# Side-chain replacements in a minibinder against a SnoaL-like protein

Target, a SnoaL-like domain-containing protein from Actinomycetes: MTAEAPRLVEEMARRFQAGDADGARALMHPAIRVQQPASLPHGGWYEGHDGMAAMGVAFARHWDRTITDPRVFGDGGNAVQVTTQTWTAKATGRSATVDVVELFAVADGAIVEIRVFQQDTRLLLATLADAVAGSQGTTGQGTTTGGGEHR

Starting minibinder, 67 residues: MEIIYLREEKKNGLKSALLYRDEKGKIRVKFVSQKDLEVNVEFESIEDADEWIDYVIRKGYGELFIV

Predicted complex (target, then binder):
């Protein structure tokens, strides 16, 4: 075993950036499992490529995001990707920026598991709170997240 | 199977999205990529599925697989 997992994760990221979604998907095992934090509306385990698509739907119901500054670490069958992500709530326009850590497990040249950790899920959830906590529409939506509207 | 509509949008990696009600009455979308790879997602309503199809057309097929 060599440093396969970091290379595979970097290649997947490159394919996504190039608009090659099918090529990126091909690096993920058909029986892939993905875990999101239980506190999020899209929390839990998702299985297979259909499960990942369902996860994406659940996420995008609430947020748009930008993902920047990827850094990949690891060796052998495991890699960690750290990104900076700004999530903008569709319902409120409020934004929050956190680091996101993704732990990848690789077997037989394919990603078989991803576990996702946001540095602060409470901060992300707070972007949705305008309808529950009353209007807080003046918080930060233009300063750190300015480009998300146009995608 | 009851087809509700088919959107053919060769944009952002997508080829088509078929919105339909399956034999169990569940709302589903079959997304087909420009390389003819498929993914199928269940939705709670036609409105939810319709919004998501618009999102995928706008943002790209890859949005289905970003964690």
């Amino acid at each position: 075993m060599t440093a396969e997992a970091p290379r595979l994760v970097e290649e997947m990221a490159r394919r996504f950036q190039a608009g090659d979604a099918d090529g990126a998907r091909a690096l993920m095992h058909p029986a892939i499992r993905v875990q999101q934090p239980a506190s999020l509306p899209h929390g839990g385990w998702y299985e297979g490529h259909d499960g990942m698509a369902a996860m994406g739907v659940a996420f995008a119901r609430h947020w748009d995001r930008t993902i920047t500054d990827p850094r990949v670490f690891g060796d052998g069958g495991n890699a960690v990707q750290v990104t900076t992500q700004t999530w903008t709530a569709k319902a409120t326009g409020r934004s929050a920026t956190v680091d996101v850590v993704e732990l990848f497990a690789v077997a037989d040249g394919a990603i078989v598991e991803i576990r996702v950790f946001q540095q602060d899920t409470r901060l992300l959830l707070a972007t949705l709170a305008d309808a529950v906590a009353g209007s807080q529409g003046t918080t930060g939506q233009g300063t750190t997240t300015g480009g998300g509207e146009h995608r | 199977m009851e087809i509700i509509y088919l959107r053919e949008e060769k944009k952002n990696g997508l080829k088509s999205a078929l919105l339909y009600r399956d034999e169990k009455g569940k709302i589903r979308v079959k997304f087909v990529s420009q390389k003819d790879l498929e993914v199928n997602v269940e939705f709670e309503s036609i409105e939810d599925a319709d919004e998501w199809i618009d999102y995928v057309i706008r943002k790209g097929y890859g949005e289905l697989f970003i964690v």

The site is mainly helical. Target residues F16, A21, M28, A53 and V57 offer nonpolar surface, while D20, D22, R25, D50 and R61 supply charge. The binder meets them with its third and fourth strands, two helices, adjoining loops and its C-terminal tail.

All structures and outcomes here are computed predictions, and binding has not been measured. Each candidate is made from, and compared with, the working design, meaning the best one so far. Replacement positions always refer to the binder.

## L to I at position 37 and Y to F at position 55

With these two replacements, predicted affinity decreases. In the fourth strand, L37 rests against target D22, and isoleucine keeps that contact while also reaching target R25. In the first helix, Y55 grazes target D64, whereas phenylalanine has no lasting partner. The contacts do not explain the loss, and the starting sequence remains the working design.

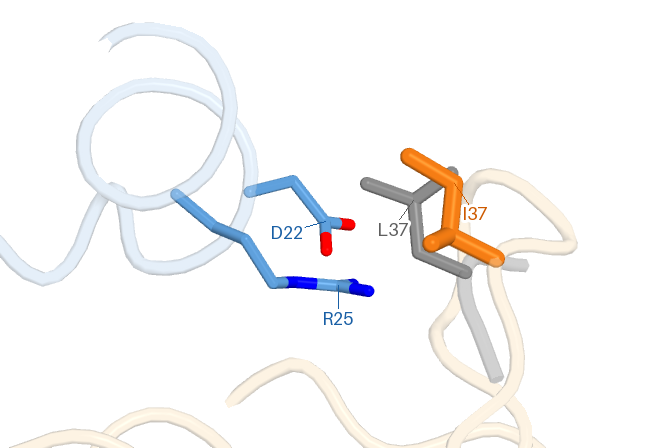
L to I at position 37 beside target D22 and R25, with the old side chain gray, the new one orange and target residues blue. Dashes in these pictures mark polar contacts in a single prediction; only those that persist from model to model count as bonds in the text.

## G to A at position 62

Adding a methyl group here leaves predicted affinity essentially unchanged. Like glycine, the alanine only brushes target F16 and A21 from the second helix, so it probably buries little extra surface. The candidate is not adopted.

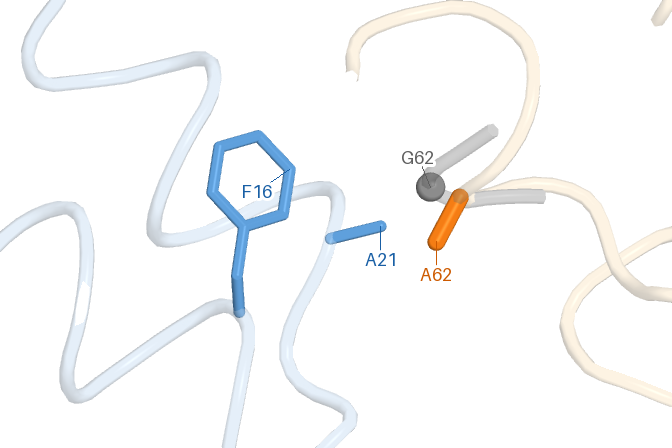
G to A at position 62, with target F16 and A21.

## Q to M at position 34, K to Q at 35, G to A at 62 and L to F at 64

The candidate with all four replacements is a better predicted binder and becomes the working design. In the second helix, A62 now sits against target F16. F64 lies on target A53 as leucine did, though without the backbone hydrogen bond. In the loop, M34 stays at the fringe of target D22, and Q35 keeps contact with D22 but gives up the salt bridge to target D20. Better nonpolar packing may outweigh the lost polar contacts, but no single replacement can be credited.

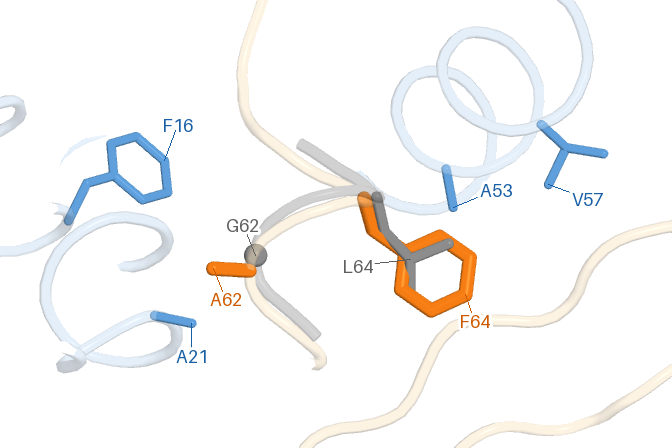
L to F at position 64 and G to A at position 62, with target F16, A21, A53 and V57.

## Q to K at position 35 and L to S at position 37

This pair makes the modelled interaction stronger, and both replacements are carried forward. Lysine restores the loop's salt bridge to target D20. On the fourth strand, leucine merely lay against target D22 and R25, whereas serine hydrogen-bonds to both. A hydroxyl can donate to a carboxylate and accept from an arginine, so it plausibly suits this charged patch, although the gain cannot be divided between the two changes.

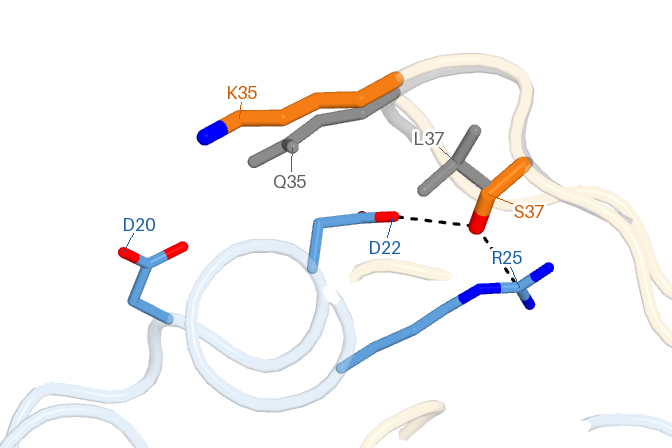
L to S at position 37 and Q to K at position 35, with target D20, D22 and R25.

## Y to F at position 61 and V to D at position 67

The predicted effect of these replacements is strongly negative. In the working design, Y61 in the second helix hydrogen-bonds to target R25, and the terminal V67 nestles against target M55 and I114 while its backbone bonds to target R65. The candidate cannot be placed reliably on the target, so its contacts are unknown. Removing the hydroxyl, bringing a charge to a nonpolar patch, or both could be responsible.

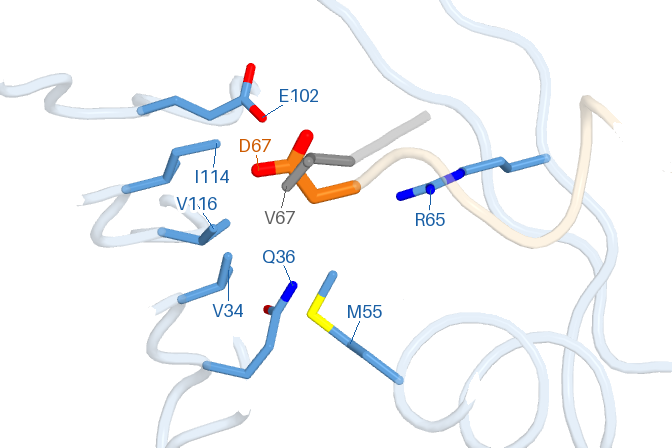
V to D at position 67, with target residues including M55, R65, E102 and I114.

## E to W at position 44 and A to N at position 62

Together these give a far poorer predicted binder. The loop residue W44 leans on target R61, which glutamate hardly reached. N62 keeps alanine's contacts with target F16 and A21 and adds a hydrogen bond to the F16 backbone. Nearby, however, binder F65 loses contact with target H49. The larger, polar residue at 62 may unsettle the second helix, though the tryptophan could also contribute.

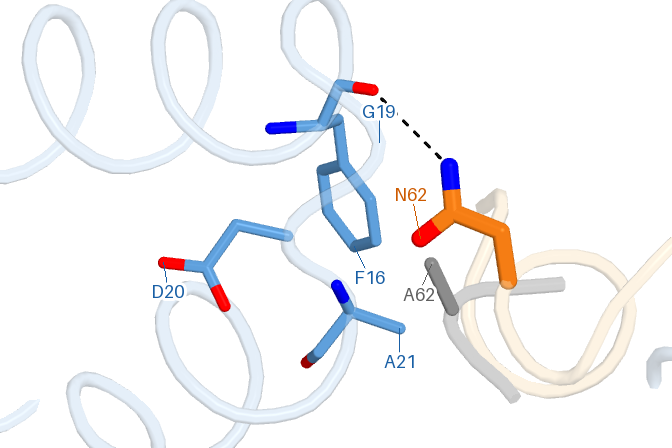
A to N at position 62, with target F16, G19, D20 and A21.

## K to S at position 35, N to D at 40, D to E at 48 and F to L at 64

Predicted affinity decreases sharply with this set. S35 trades the salt bridge to target D20 for hydrogen bonds to target D22. D40 retains the backbone bond to target D50, but may suffer from placing one acid near another. E48 preserves the salt bridge to target R61, and L64 regains a backbone bond to target A53. Hydrogen bonds are gained, yet the less favorable charge pairing may matter more.

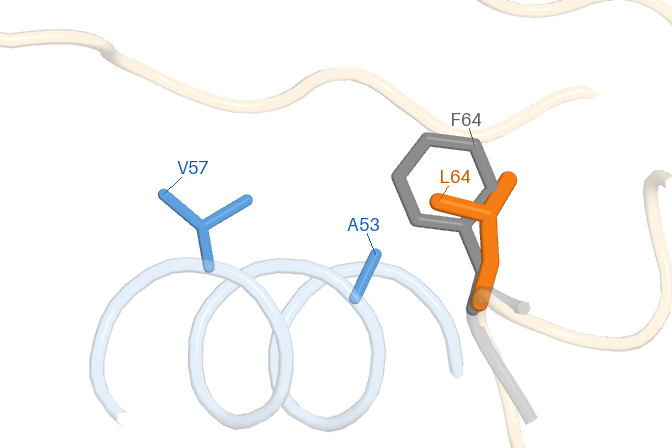
F to L at position 64, with target A53 and V57.

## S to A at position 37

The alanine candidate is expected to be a weaker binder. It still touches target R25, but the hydrogen bonds to target D22 and R25 disappear. Since only the hydroxyl has been removed, those bonds are the likely source of serine's advantage, and S37 stays.

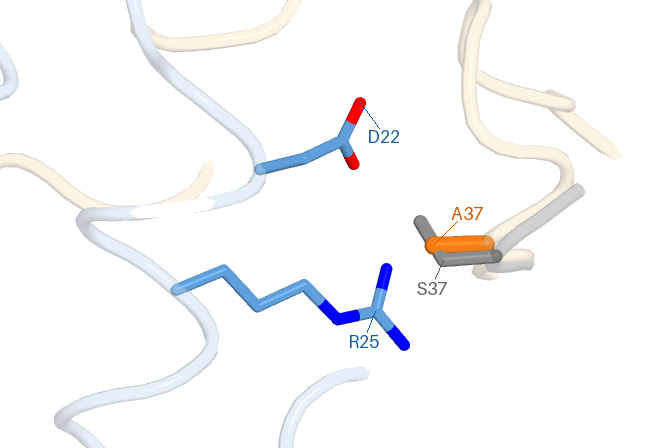
S to A at position 37, with target D22 and R25.

## F to K at position 43 and D to H at position 48

The modelled interaction gets much weaker with this pair. Beforehand, the loop residue F43 covers target V57, and D48 in the first helix forms a salt bridge with target R61. Afterwards, no dependable arrangement of the complex emerges. Lysine is a poor match for a valine surface and histidine lacks the negative charge that attracts arginine, so either could account for the loss.

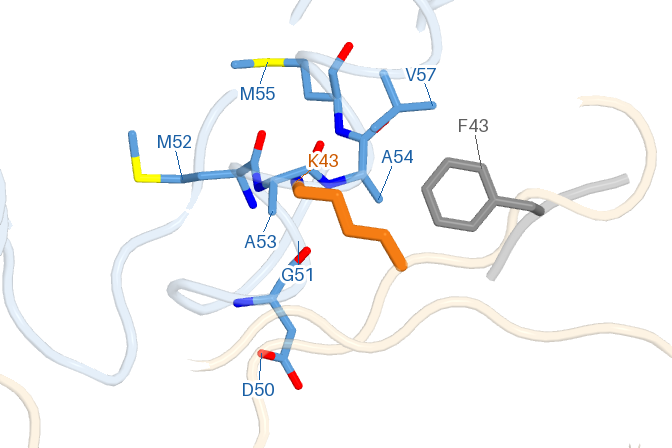
F to K at position 43, laid onto the working design's pose, with target residues including A53, A54 and V57.

## K to S at position 35

Made alone, this replacement has a large negative predicted effect. Serine stays against target D22 and hydrogen-bonds to it, but the salt bridge to target D20 is gone. A long, positive side chain appears to serve these neighboring acids better than a short, neutral one. This change could explain much of the loss in the earlier candidate containing S35.

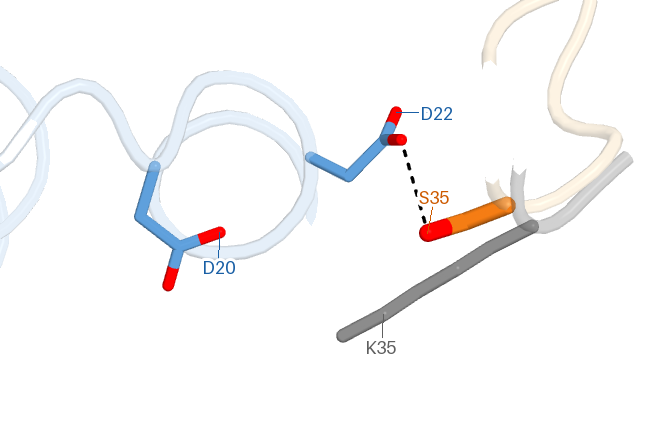
K to S at position 35, with target D20 and D22.

## F to Y at position 64

Tyrosine here makes a much poorer predicted binder. Both rings lie against target A53, so the contacts offer no explanation. One possibility is that the added hydroxyl is crowded, or shielded from water without finding a partner. F64 is retained.

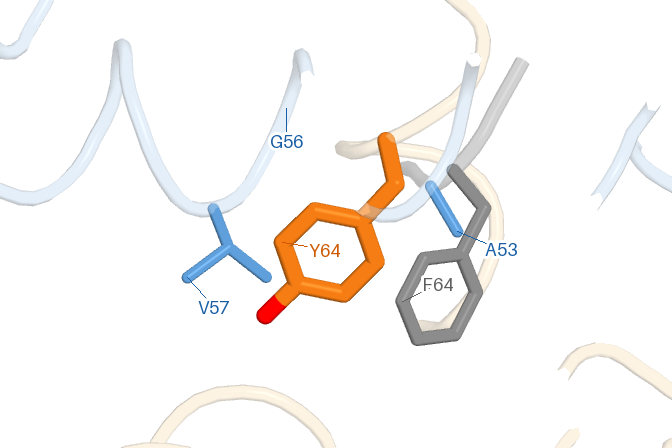
F to Y at position 64, with target A53, G56 and V57.

## K to E at position 35, N to V at 40, F to Y at 65 and V to P at 67

This combination is expected to be a far weaker binder. E35 loses the salt bridge and brings negative charge toward target D20 and D22. V40 keeps the backbone bond to target D50, and Y65 keeps the ring's contacts while adding a hydrogen bond to target R25. P67 still meets target I114 and R65 but exchanges target M55 for E102. Given the result for serine at 35, the charge reversal is a reasonable suspect, though it is not isolated here.

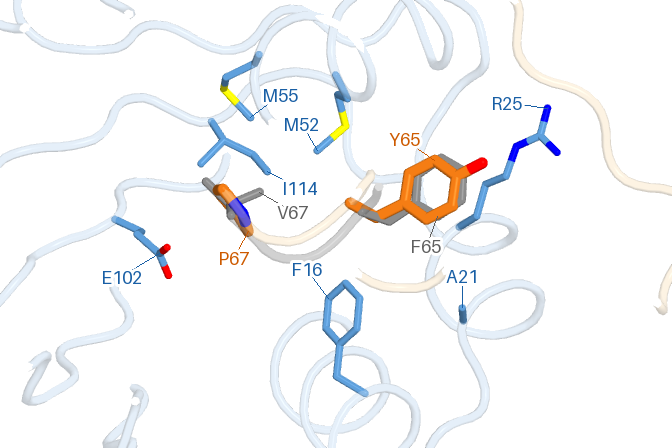
V to P at position 67 and F to Y at position 65, with target residues including F16, R25, M55, E102 and I114.

## F to L at position 65

Predicted affinity decreases steeply with leucine. From the second helix, F65 reaches target F16, R25, M28 and H49, spanning separate parts of the site. Leucine loses these partners and touches target A53 instead, while binder S37 stops packing against target R25. Hydrophobicity alone seems insufficient, and the size and flat shape of the ring probably matter.

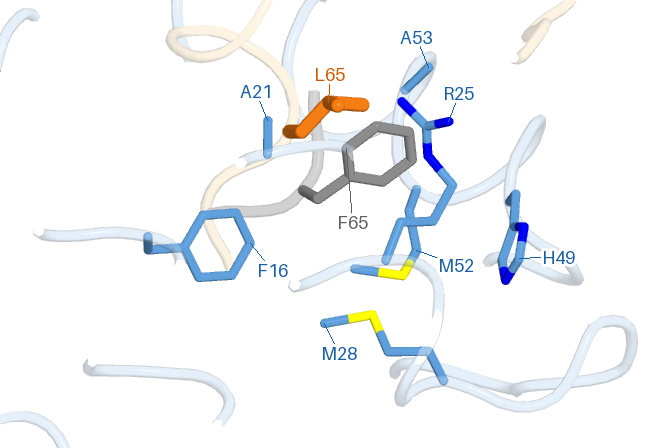
F to L at position 65, with target residues including F16, R25, M28, H49 and A53.

## D to E at position 48

With glutamate, predicted affinity increases, and the candidate becomes the working design. Both acids form a salt bridge from the first helix to target R61, and binder E44 now settles against that arginine too. The extra methylene may let the charges pair in a more comfortable geometry. The same replacement appeared earlier in an unfavorable set of four, which shows how companions can hide a useful change.

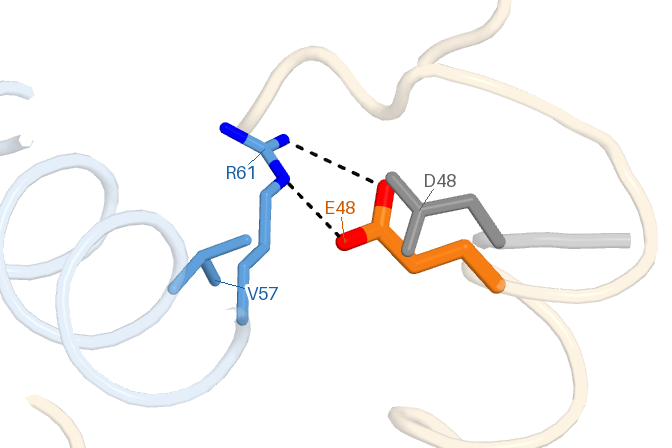
D to E at position 48, with target V57 and R61.

## N to S at position 40

Serine makes the modelled interaction far weaker. N40 ties the fourth strand to target D50 through a backbone hydrogen bond, whereas S40 holds no consistent contact and the binder shifts. Binder S33, K35 and S37 lose contacts with target D22, and K35 moves against target D50. Aspartate and valine both kept the backbone bond in earlier combinations, so it does not require asparagine, and why serine disturbs the pose is unclear.

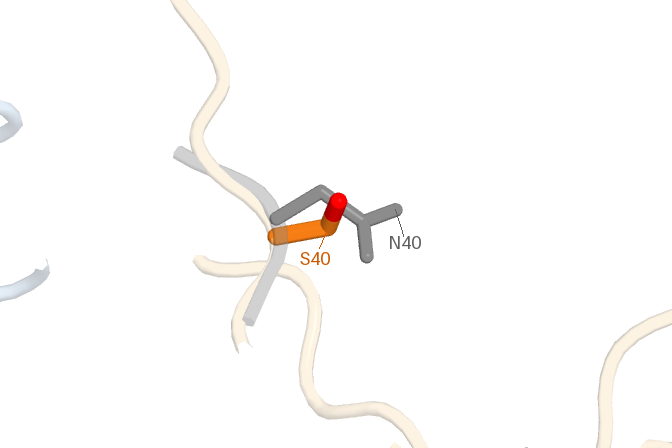
N to S at position 40, with the old binder laid onto the new pose and no target residue near enough to draw.

## V to A at position 41, E to Y at 51, E to Y at 63 and F to S at 65

These four replacements yield a much poorer predicted binder, with no trustworthy placement on the target. In the working design, V41 on the fourth strand covers target A53, A54 and V57, and F65 sits among target F16, R25, M28 and H49. E51 and E63 have no regular target partners. Shrinking the two nonpolar side chains is the likelier cause, in keeping with the result for leucine at 65.

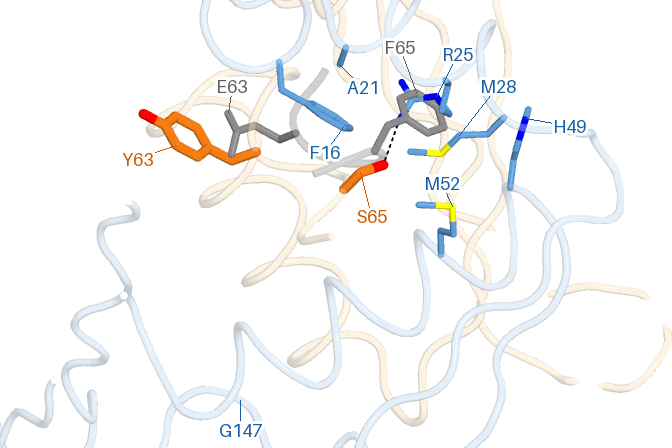
F to S at position 65 and E to Y at position 63, with target residues including F16, R25, M28 and H49.

## W to I at position 52 and Y to F at position 61

For this pair, the predicted effect is again strongly negative. W52 in the first helix lies across target G56, V57 and A60, and isoleucine no longer reaches the glycine. Y61 touches target A21 and hydrogen-bonds to target R25, while phenylalanine only skims them. Binder E44 also loses its salt bridge to target R61, and new contacts, such as binder Y55 against target A60, evidently do not compensate. Both candidates containing F61 fare badly, but neither tests it alone.

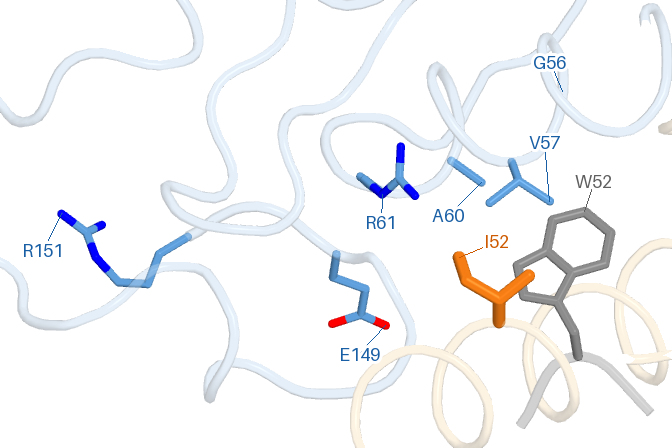
W to I at position 52, with target residues including G56, V57, A60 and R61.

## I to Q at position 66

The glutamine candidate is expected to be a much weaker binder, and I66 stays. Either side chain in this tail position lies against target F16, so no lost contact accounts for the difference. A polar amide is probably a less suitable cover for the aromatic ring than a branched hydrocarbon.

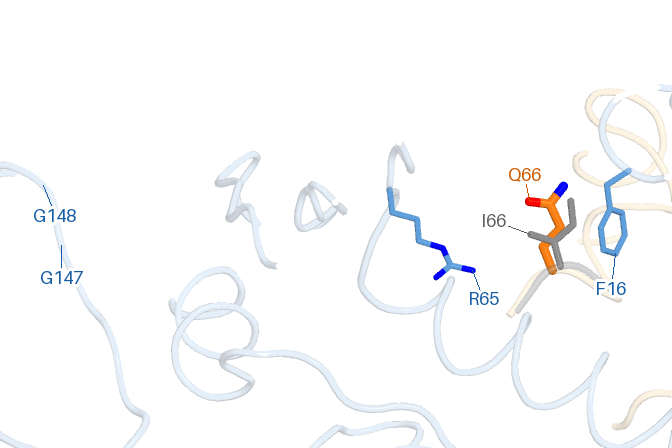
I to Q at position 66, with target F16, R65, G147 and G148.

## The resulting design

The best design overall is the working design that took up D to E at position 48: MEIIYLREEKKNGLKSALLYRDEKGKIRVKFVSMKDSEVNVEFESIEEADEWIDYVIRKGYAEFFIV

It is a far better predicted binder than the start, and its interface is modelled with confidence. It carries Q to M at position 34, L to S at 37, D to E at 48, G to A at 62 and L to F at 64. Position 35 has returned to its original lysine.

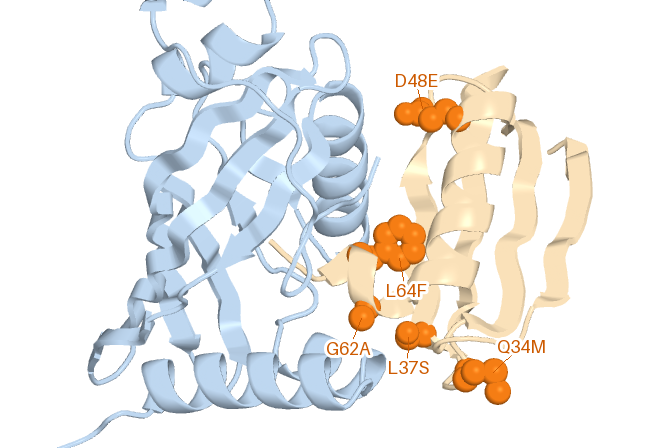
The whole final complex, with the target pale blue, the binder pale orange and side chains that differ from the start as orange spheres.

## What this target wants from a binder

Around target F16, the predictions favor well-fitted nonpolar side chains: phenylalanine rather than leucine at binder position 65, and isoleucine rather than glutamine at 66. Against target A53, they prefer phenylalanine to tyrosine at 64. Alanine fits at 62, although it makes no clear difference alone. Binder V41, F43, W52 and V67 cover further nonpolar surface, and Y61 bonds to target R25, but the case for keeping these rests on combined replacements.

At the charged patches, the predictions favor serine at 37 beside target D22 and R25, glutamate at 48 opposite target R61, and lysine at 35 near target D20 and D22. The lysine's salt bridge is absent from the final model, so its benefit may lie in general charge complementarity. Asparagine is worth keeping at 40, where the backbone bonds to target D50.

The predictions argue against shrinking the main nonpolar side chains or making them polar, and against removing the positive charge at 35 or the hydroxyl at 37. An extra hydrogen bond is not enough reason to accept a replacement, since several candidates gain one and are still far poorer predicted binders.